Q: What surface of the target does this binder cover?

A: The binder, a nanobody, is modelled against a DUF4279 domain-containing protein. It covers a helical face where glutamates border hydrophobic side chains, along with neighbouring strands and loops.

Q: Here is the target sequence: MNQSDNSVFTIYREGYFDFEEISQTLKMVPDKATVATDKAKNTCWKLLSSNKDCHLEEQLEYWIVLLLPKSNELRELKENGWIIELDCLVQSDEGSAVVNLEPKLLQELSKLHVALTIRMWA

And here is the starting nanobody: QVQLVESGGGLVQAGGSLRLSCVVSGSYDGVLRMGWYRQAPGKQRELVAAIRFTGRTNYVDSVKGRFTISKDNAKKTVYLQMNSLKPEDTADYFCNLVKATYPPEDVWGQGTQVTVSS

Predicted complex (target, then binder):
């Protein structure tokens, strides 16, 4: 009712790099990809959540199931200098927001070895 | 290619029990969740029970305490144990599977009829 959750799978690094290496390594097409500019220092490759109607925990479940089979590829990208994160936005118009990360979910999420960034706007 | 085959439906007296089975043929990798939906004549299809890859379950309020969803990964099978059946549970029951592709994909079974007589 009063909380809107969003998550973006983001791979980036500072500098001018060919984001096609990410697409080829993961065998995936990004929703958005940009090369660094003078104003935006990062080269980025992103997948947007297709499940924004769910709370963040269910969105994270989806990312885990999608990405765990690609764990070796993600590690290869990190070794090549890419930063990998799940960039989450939690918004509430009532002054508080709830994110419930149960132990099983955290255990599975940790297997991805990617950063979880949660930004909260209330 | 993933296909779902339901079984276990039939005619039962009120207060009785049935166990529905849904067998997955094809790849069982990348399954985000499985569940059971039902549709009575003239009504919209509604979620009955779901089990997520973490094992967490959820149920529609009208079946809580009476129905139990479970899975056997070795047999690629999800079950719905339906106890204390009521005439209101009469419906076609459909197995659903969601694959975590990008975007996610739903797979549906053909359904199995459950009829509960008073």
């Amino acid at each position: 009712m009063n909380q809107s959750d969003n998550s973006v799978f983001t791979i980036y690094r500072e500098g001018y790099f060919d984001f096609e290496e990410i697409s080829q390594t993961l065998k995936m097409v990004p929703d958005k990809a940009t090369v660094a500019t003078d104003k935006a220092k990062n080269t980025c490759w992103k997948l947007l959540s297709s499940n924004k109607d769910c709370h963040l925990e269910e969105q994270l479940e989806y990312w885990i199931v999608l990405l765990l089979p690609k764990s070796n590829e993600l590690r290869e990208l990190k070794e090549n200098g890419w930063i990998i994160e799940l960039d989450c936005l939690v918004q509430s118009d009532e002054g508080s927001a709830v994110v419930n990360l149960e132990p099983k979910l955290l255990q599975e999420l940790s297997k991805l070895h990617v950063a979880l960034t949660i930004r909260m706007w209330a | 290619q993933v296909q779902l085959v339901e079984s276990g439906g039939g005619l039962v007296q009120a207060g009785g029990s049935l166990r529905l089975s849904c067998v997955v043929s094809g790849s069982y990798d990348g399954v985000l969740r499985m569940g059971w939906y039902r549709q009575a004549p003239g009504k919209q299809r509604e979620l009955v029970a779901a089990i997520r890859f973490t094992g967490r379950t959820n149920y529609v309020d009208s079946v809580k305490g009476r129905f139990t969803i479970s899975k056997d990964n070795a047999k690629k099978t999800v079950y719905l144990q339906m106890n204390s059946l009521k005439p209101e549970d009469t419906a076609d029951y459909f197995c659903n599977l969601v694959k975590a592709t990008y975007p996610p994909e739903d797979v549906w079974g053909q359904g199995t009829q459950v009829t509960v007589s008073s």

How are changes judged?

A: Structures and binding effects alike are computed, not measured. Each round alters the binder and is compared with the parent sequence, the best design so far. Numbering runs sequentially along each chain, without an antibody scheme.

Q: How does p.Pro103Phe alter the way the binder recognises the target?

A: Predicted recognition worsens greatly. Pro103, in CDR3, only grazes target Tyr62, and with phenylalanine the binder cannot be placed reliably. So slight a contact doesn't explain the loss; proline may shape the loop.

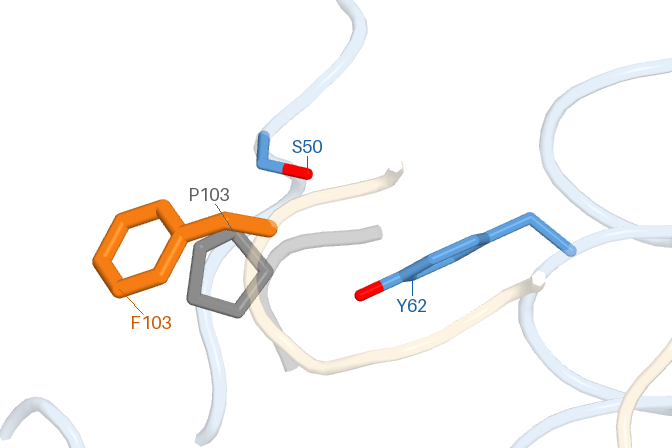
The p.Pro103Phe change near target Ser50 and Tyr62, with the old side chain gray, the new one orange and target residues blue. Here and below, any dashes link polar atoms that lie close in one sampled model; the text goes by what most predictions agree on, which may be fewer bonds.

Q: Should I expect p.Phe53Asn to boost binding?

A: No, expect a decline. Phe53, in CDR2, rests against target Glu61, Ile64, Val65 and Glu108. The variant's binding geometry is uncertain, but small, polar asparagine presumably suits this partly hydrophobic patch poorly.

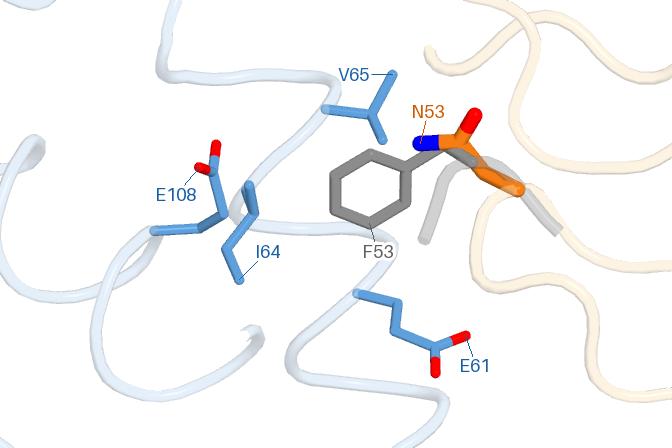
The p.Phe53Asn change beside target Glu61, Ile64, Val65 and Glu108.

Q: Does p.Tyr102Phe with p.Pro104Leu make this a weaker binder?

A: Yes, far weaker in the prediction. In CDR3, Tyr102 nestles among target Met28, Leu47, Tyr62, Trp63 and Leu66, hydrogen bonding to Asp31 and the Leu48 backbone. Binder Pro104 leans on target Tyr62. The variant has no dependable placement, and neither change can be blamed alone.

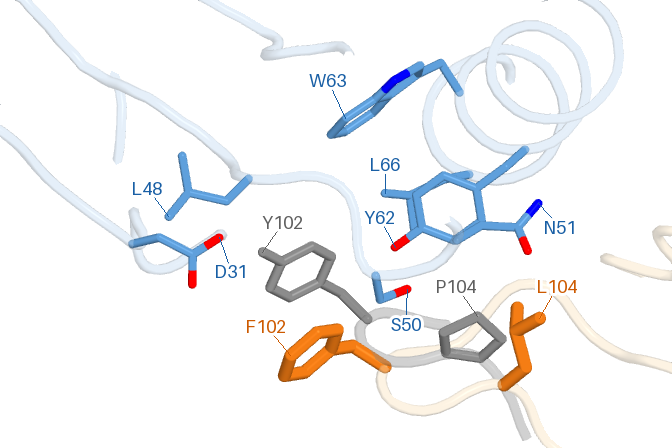
The p.Tyr102Phe and p.Pro104Leu changes near target Asp31, Leu48 and Tyr62.

Q: What's the likely effect of p.Arg56Ala?

A: Likely no real change, so the parent sequence stays. Arg56, in CDR2, forms a salt bridge with target Glu102, whereas alanine makes no lasting contact. That bridge seems dispensable here.

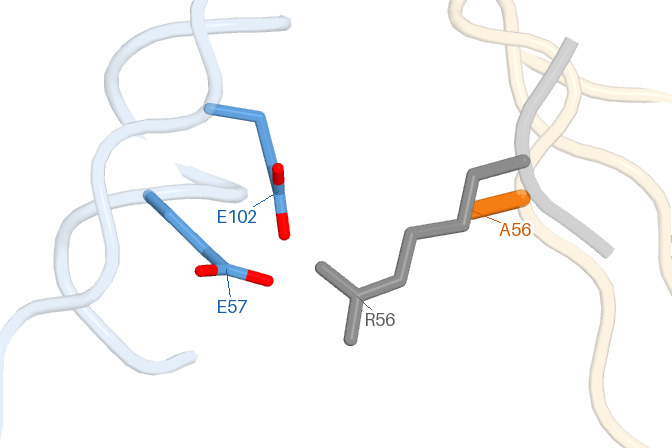
The p.Arg56Ala change with target Glu57 and Glu102.

Q: How does p.Tyr102Met alter recognition?

A: Predicted recognition is essentially unchanged, and tyrosine stays. Methionine gives up the hydrogen bonds but still touches target Leu47 and Leu66, suggesting that a flexible hydrophobic chain can stand in for the ring.

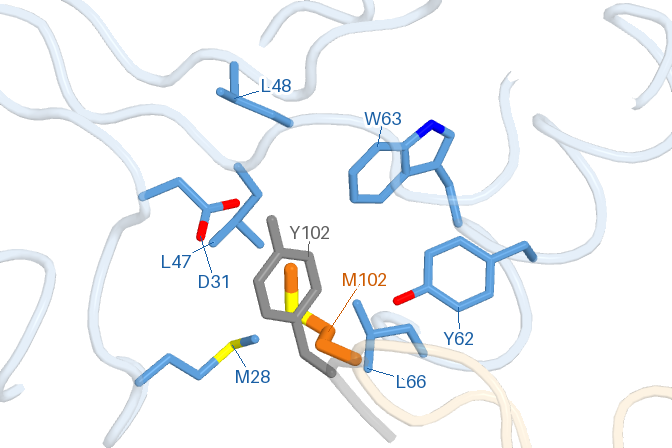
The p.Tyr102Met change among target Asp31, Leu47 and Leu66.

Q: Should I expect a boost from p.Leu32Gly?

A: No, a decline is expected. Leu32, in CDR1, lies against target Glu61, Tyr62 and Val65, and glycine leaves those contacts unmade. Binder Tyr102 also loses touch with target Tyr62. A new salt bridge from binder Arg33 to target Glu58 apparently cannot compensate.

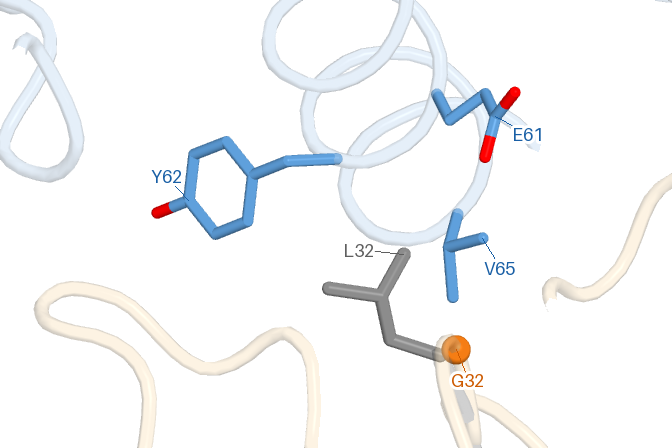
The p.Leu32Gly change beside target Glu61, Tyr62 and Val65.

Q: Might p.Tyr102Gly with p.Pro104Glu weaken binding?

A: Yes, predicted binding is much weaker, with no trustworthy arrangement of the complex. The side chain reaching target Asp31 and Leu47 disappears, as does the proline against target Tyr62. CDR3 may also become floppier, though the two effects aren't separated.

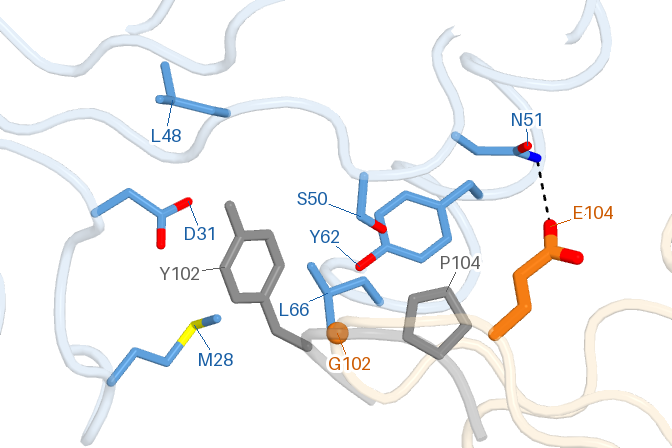
The p.Tyr102Gly and p.Pro104Glu changes near target Asp31, Ser50 and Tyr62.

Q: What's the likely effect of p.Thr101Lys with p.Glu105Asp?

A: A large loss in binding is predicted. In CDR3, Thr101 hydrogen bonds through its backbone to target Tyr62, while Glu105 has no persistent partner on the target. The variant's placement is unresolved, so contacts don't reveal the cause.

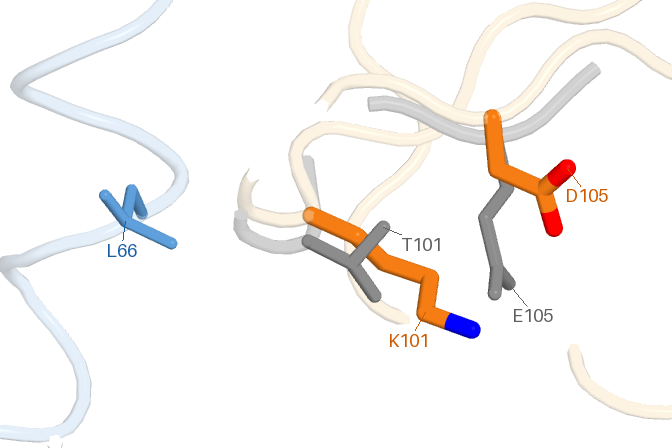
The p.Thr101Lys and p.Glu105Asp changes with target Leu66.

Q: How do p.Arg52Leu and p.Arg56Lys together alter recognition?

A: Modelled recognition improves, and both enter the parent sequence. In CDR2, Leu52 keeps arginine's packing against target Glu58 and Glu61 without its salt bridges, and Lys56 merely brushes target Glu57, Glu61 and Glu102. Meanwhile, binder Arg33 pairs with target Glu58, and binder Phe53 and Thr54 gain backbone hydrogen bonds to target Glu61. The loop may sit more snugly, but neither change earns sole credit.

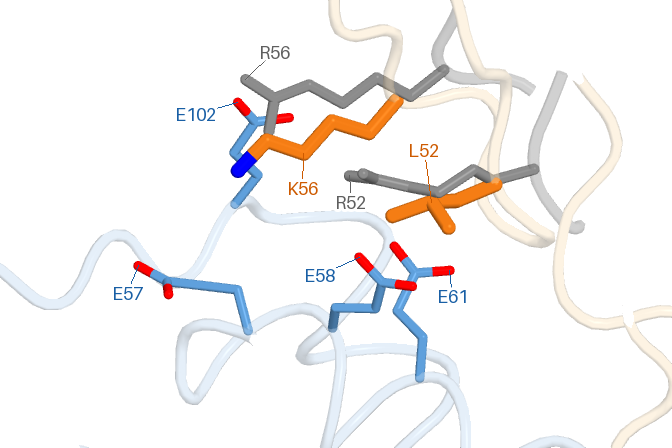
The p.Arg52Leu and p.Arg56Lys changes near target Glu58, Glu61 and Glu102.

Q: Should p.Asn58Lys boost binding?

A: No, expect about the same, so it isn't kept. Binder Asn58, in CDR2, has no stable target contact, while lysine forms a salt bridge with target Glu58. Perhaps this adds little because binder Arg33 already engages that glutamate.

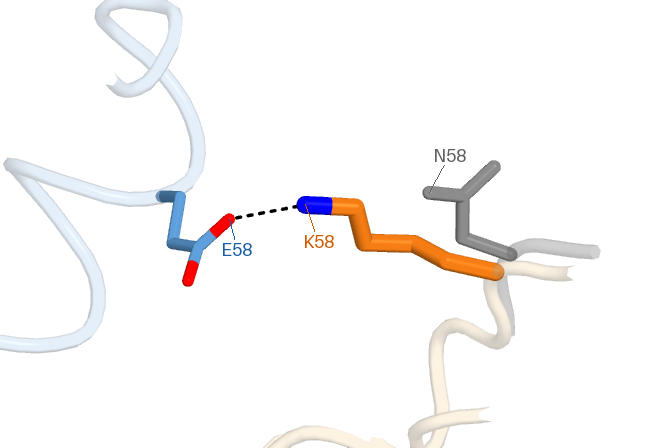
The binder's p.Asn58Lys change beside target Glu58.

Q: Could you tell me whether p.Thr101Ile makes a weaker binder?

A: Yes, it is predicted to be weaker. The backbone hydrogen bond to target Tyr62 survives, so the contacts leave this loss unexplained.

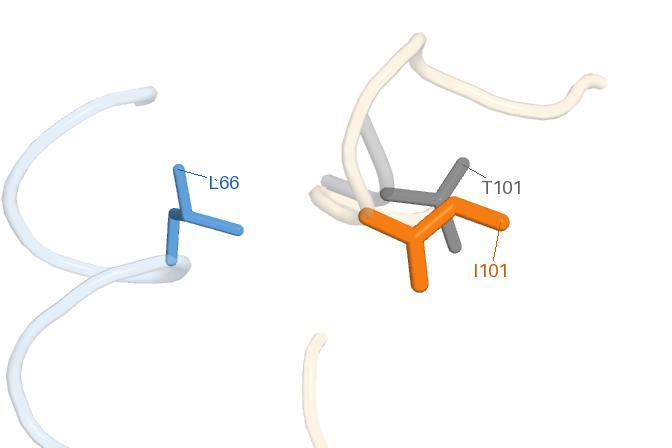
The p.Thr101Ile change with target Leu66.

Q: What is p.Leu32Ile likely to do?

A: It lowers computed binding. In the current parent sequence, Leu32 meets target Glu61 and Tyr62; isoleucine meets Tyr62 and Val65 instead. Branching nearer the backbone may fit this helix surface less well.

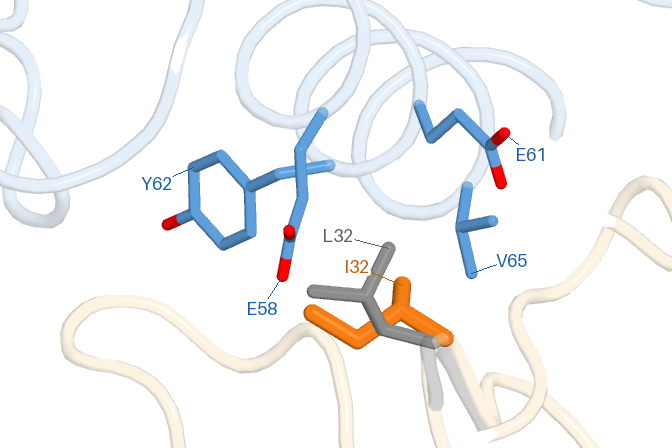
The p.Leu32Ile change beside target Glu61, Tyr62 and Val65.

Q: How does p.Leu32Tyr affect recognition?

A: Predicted recognition improves greatly, and the change joins the parent sequence. Tyrosine spans target Glu61, Tyr62 and Val65, whereas leucine here misses Val65, and binder Lys56 gains a salt bridge to target Glu102. The broad ring plausibly covers the patch more fully than the smaller side chains do.

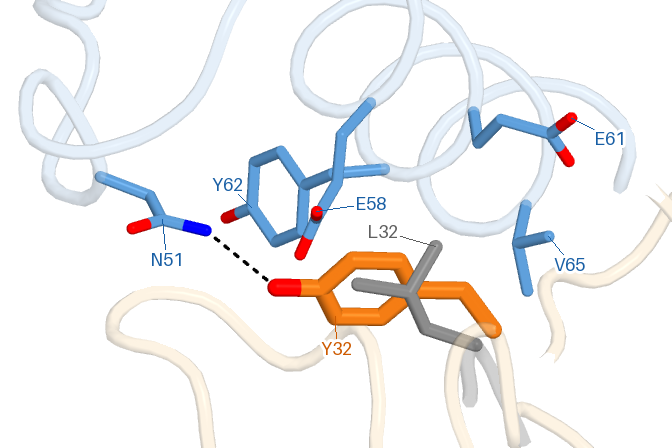
The p.Leu32Tyr change beside target Glu61, Tyr62 and Val65.

Q: Should I expect p.Pro104Asn to boost binding?

A: No, expect a decline. Binder Pro104 now sits against target Ser50 and Tyr62. Asparagine keeps the Tyr62 contact and hydrogen bonds to Ser50, so proline's rigidity or nonpolar ring may be worth more than that bond.

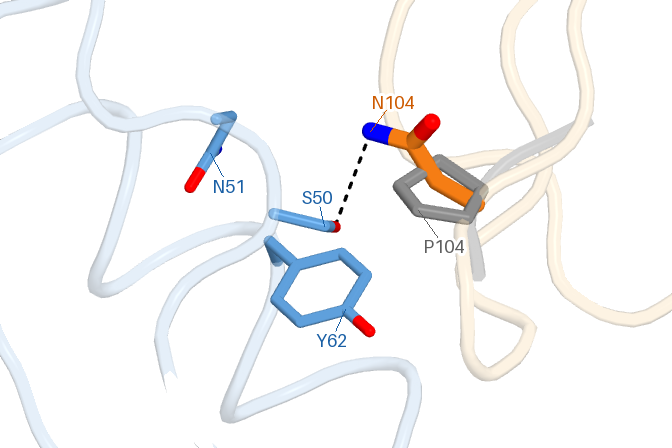
The p.Pro104Asn change near target Ser50, Asn51 and Tyr62.

Q: Would p.Arg33Val make the binder weaker?

A: Yes, weaker as modelled. Arg33, in CDR1, forms a salt bridge with target Glu58, which short, uncharged valine scarcely reaches. The bridge from binder Lys56 to target Glu102 also goes. Lost charge pairing is a reasonable explanation.

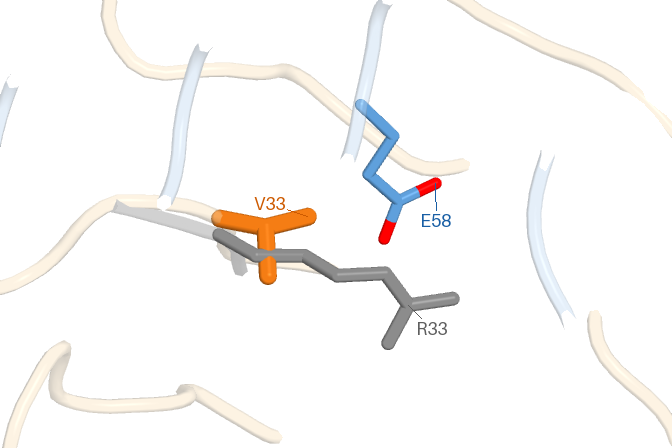
The p.Arg33Val change beside target Glu58.

Q: What's the likely effect of p.Tyr102Arg?

A: A gain in binding is predicted, and it is carried forward. Binder Tyr102 touches target Met28 and Leu47 and hydrogen bonds to Asp31 and the Leu48 backbone. Arginine retains the Leu47 and Leu48 interactions, forms a salt bridge with Asp31, touches Leu66 and hydrogen bonds to Tyr62. Its long stem and charged tip seem to suit leucines bordered by an acid.

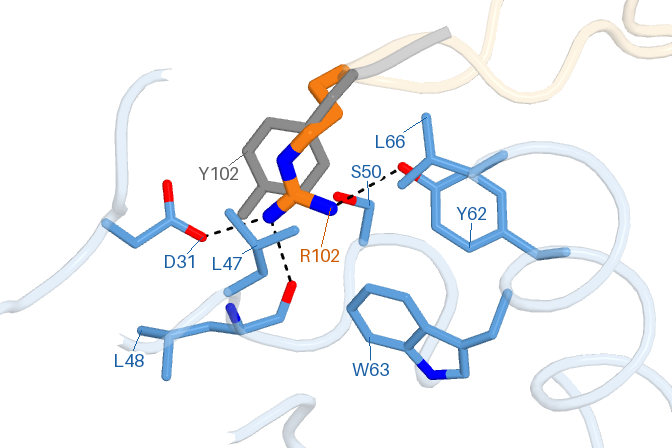
The p.Tyr102Arg change among target Asp31, Leu47, Leu48, Tyr62 and Leu66.

Q: Where does that leave the design?

A: The best overall carries p.Leu32Tyr, p.Arg52Leu, p.Arg56Lys and p.Tyr102Arg. It is predicted to bind far better than the start, with a confidently modelled interface.

Its sequence is: QVQLVESGGGLVQAGGSLRLSCVVSGSYDGVYRMGWYRQAPGKQRELVAAILFTGKTNYVDSVKGRFTISKDNAKKTVYLQMNSLKPEDTADYFCNLVKATRPPEDVWGQGTQVTVSS

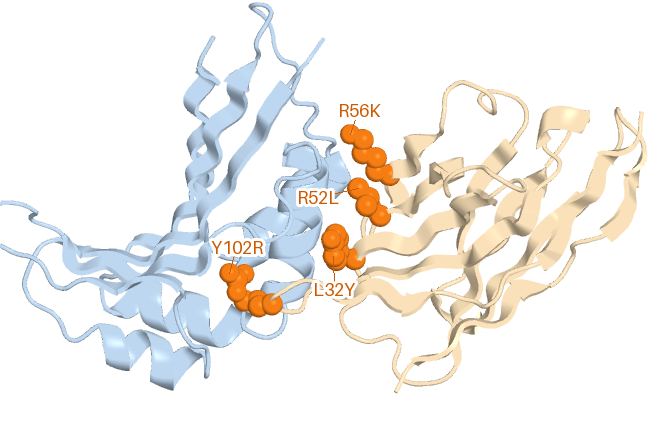
The whole final complex, with the target pale blue, the binder pale orange and side chains that differ from the start as orange spheres.

Q: What does this target want from a binder?

A: The predictions favor aromatic cover for the target's helix, with binder Tyr32 over target Glu61, Tyr62 and Val65, and binder Phe53 against target Ile64, Val65 and Leu68. They favor arginine at binder positions 33 and 102, facing target Glu58 and Asp31 respectively. Binder Leu52 and Lys56 are favored as a pair, with the CDR2 backbone hydrogen bonding to target Glu61. In CDR3, they support keeping Thr101, Pro103 and Pro104.

In the binder, they disfavor glycine or isoleucine at 32, valine at 33, asparagine at 53, isoleucine at 101 and the proline replacements tried. Nor do they reward every salt bridge: removing one at binder position 56 or adding one at 58 leaves predicted binding about the same.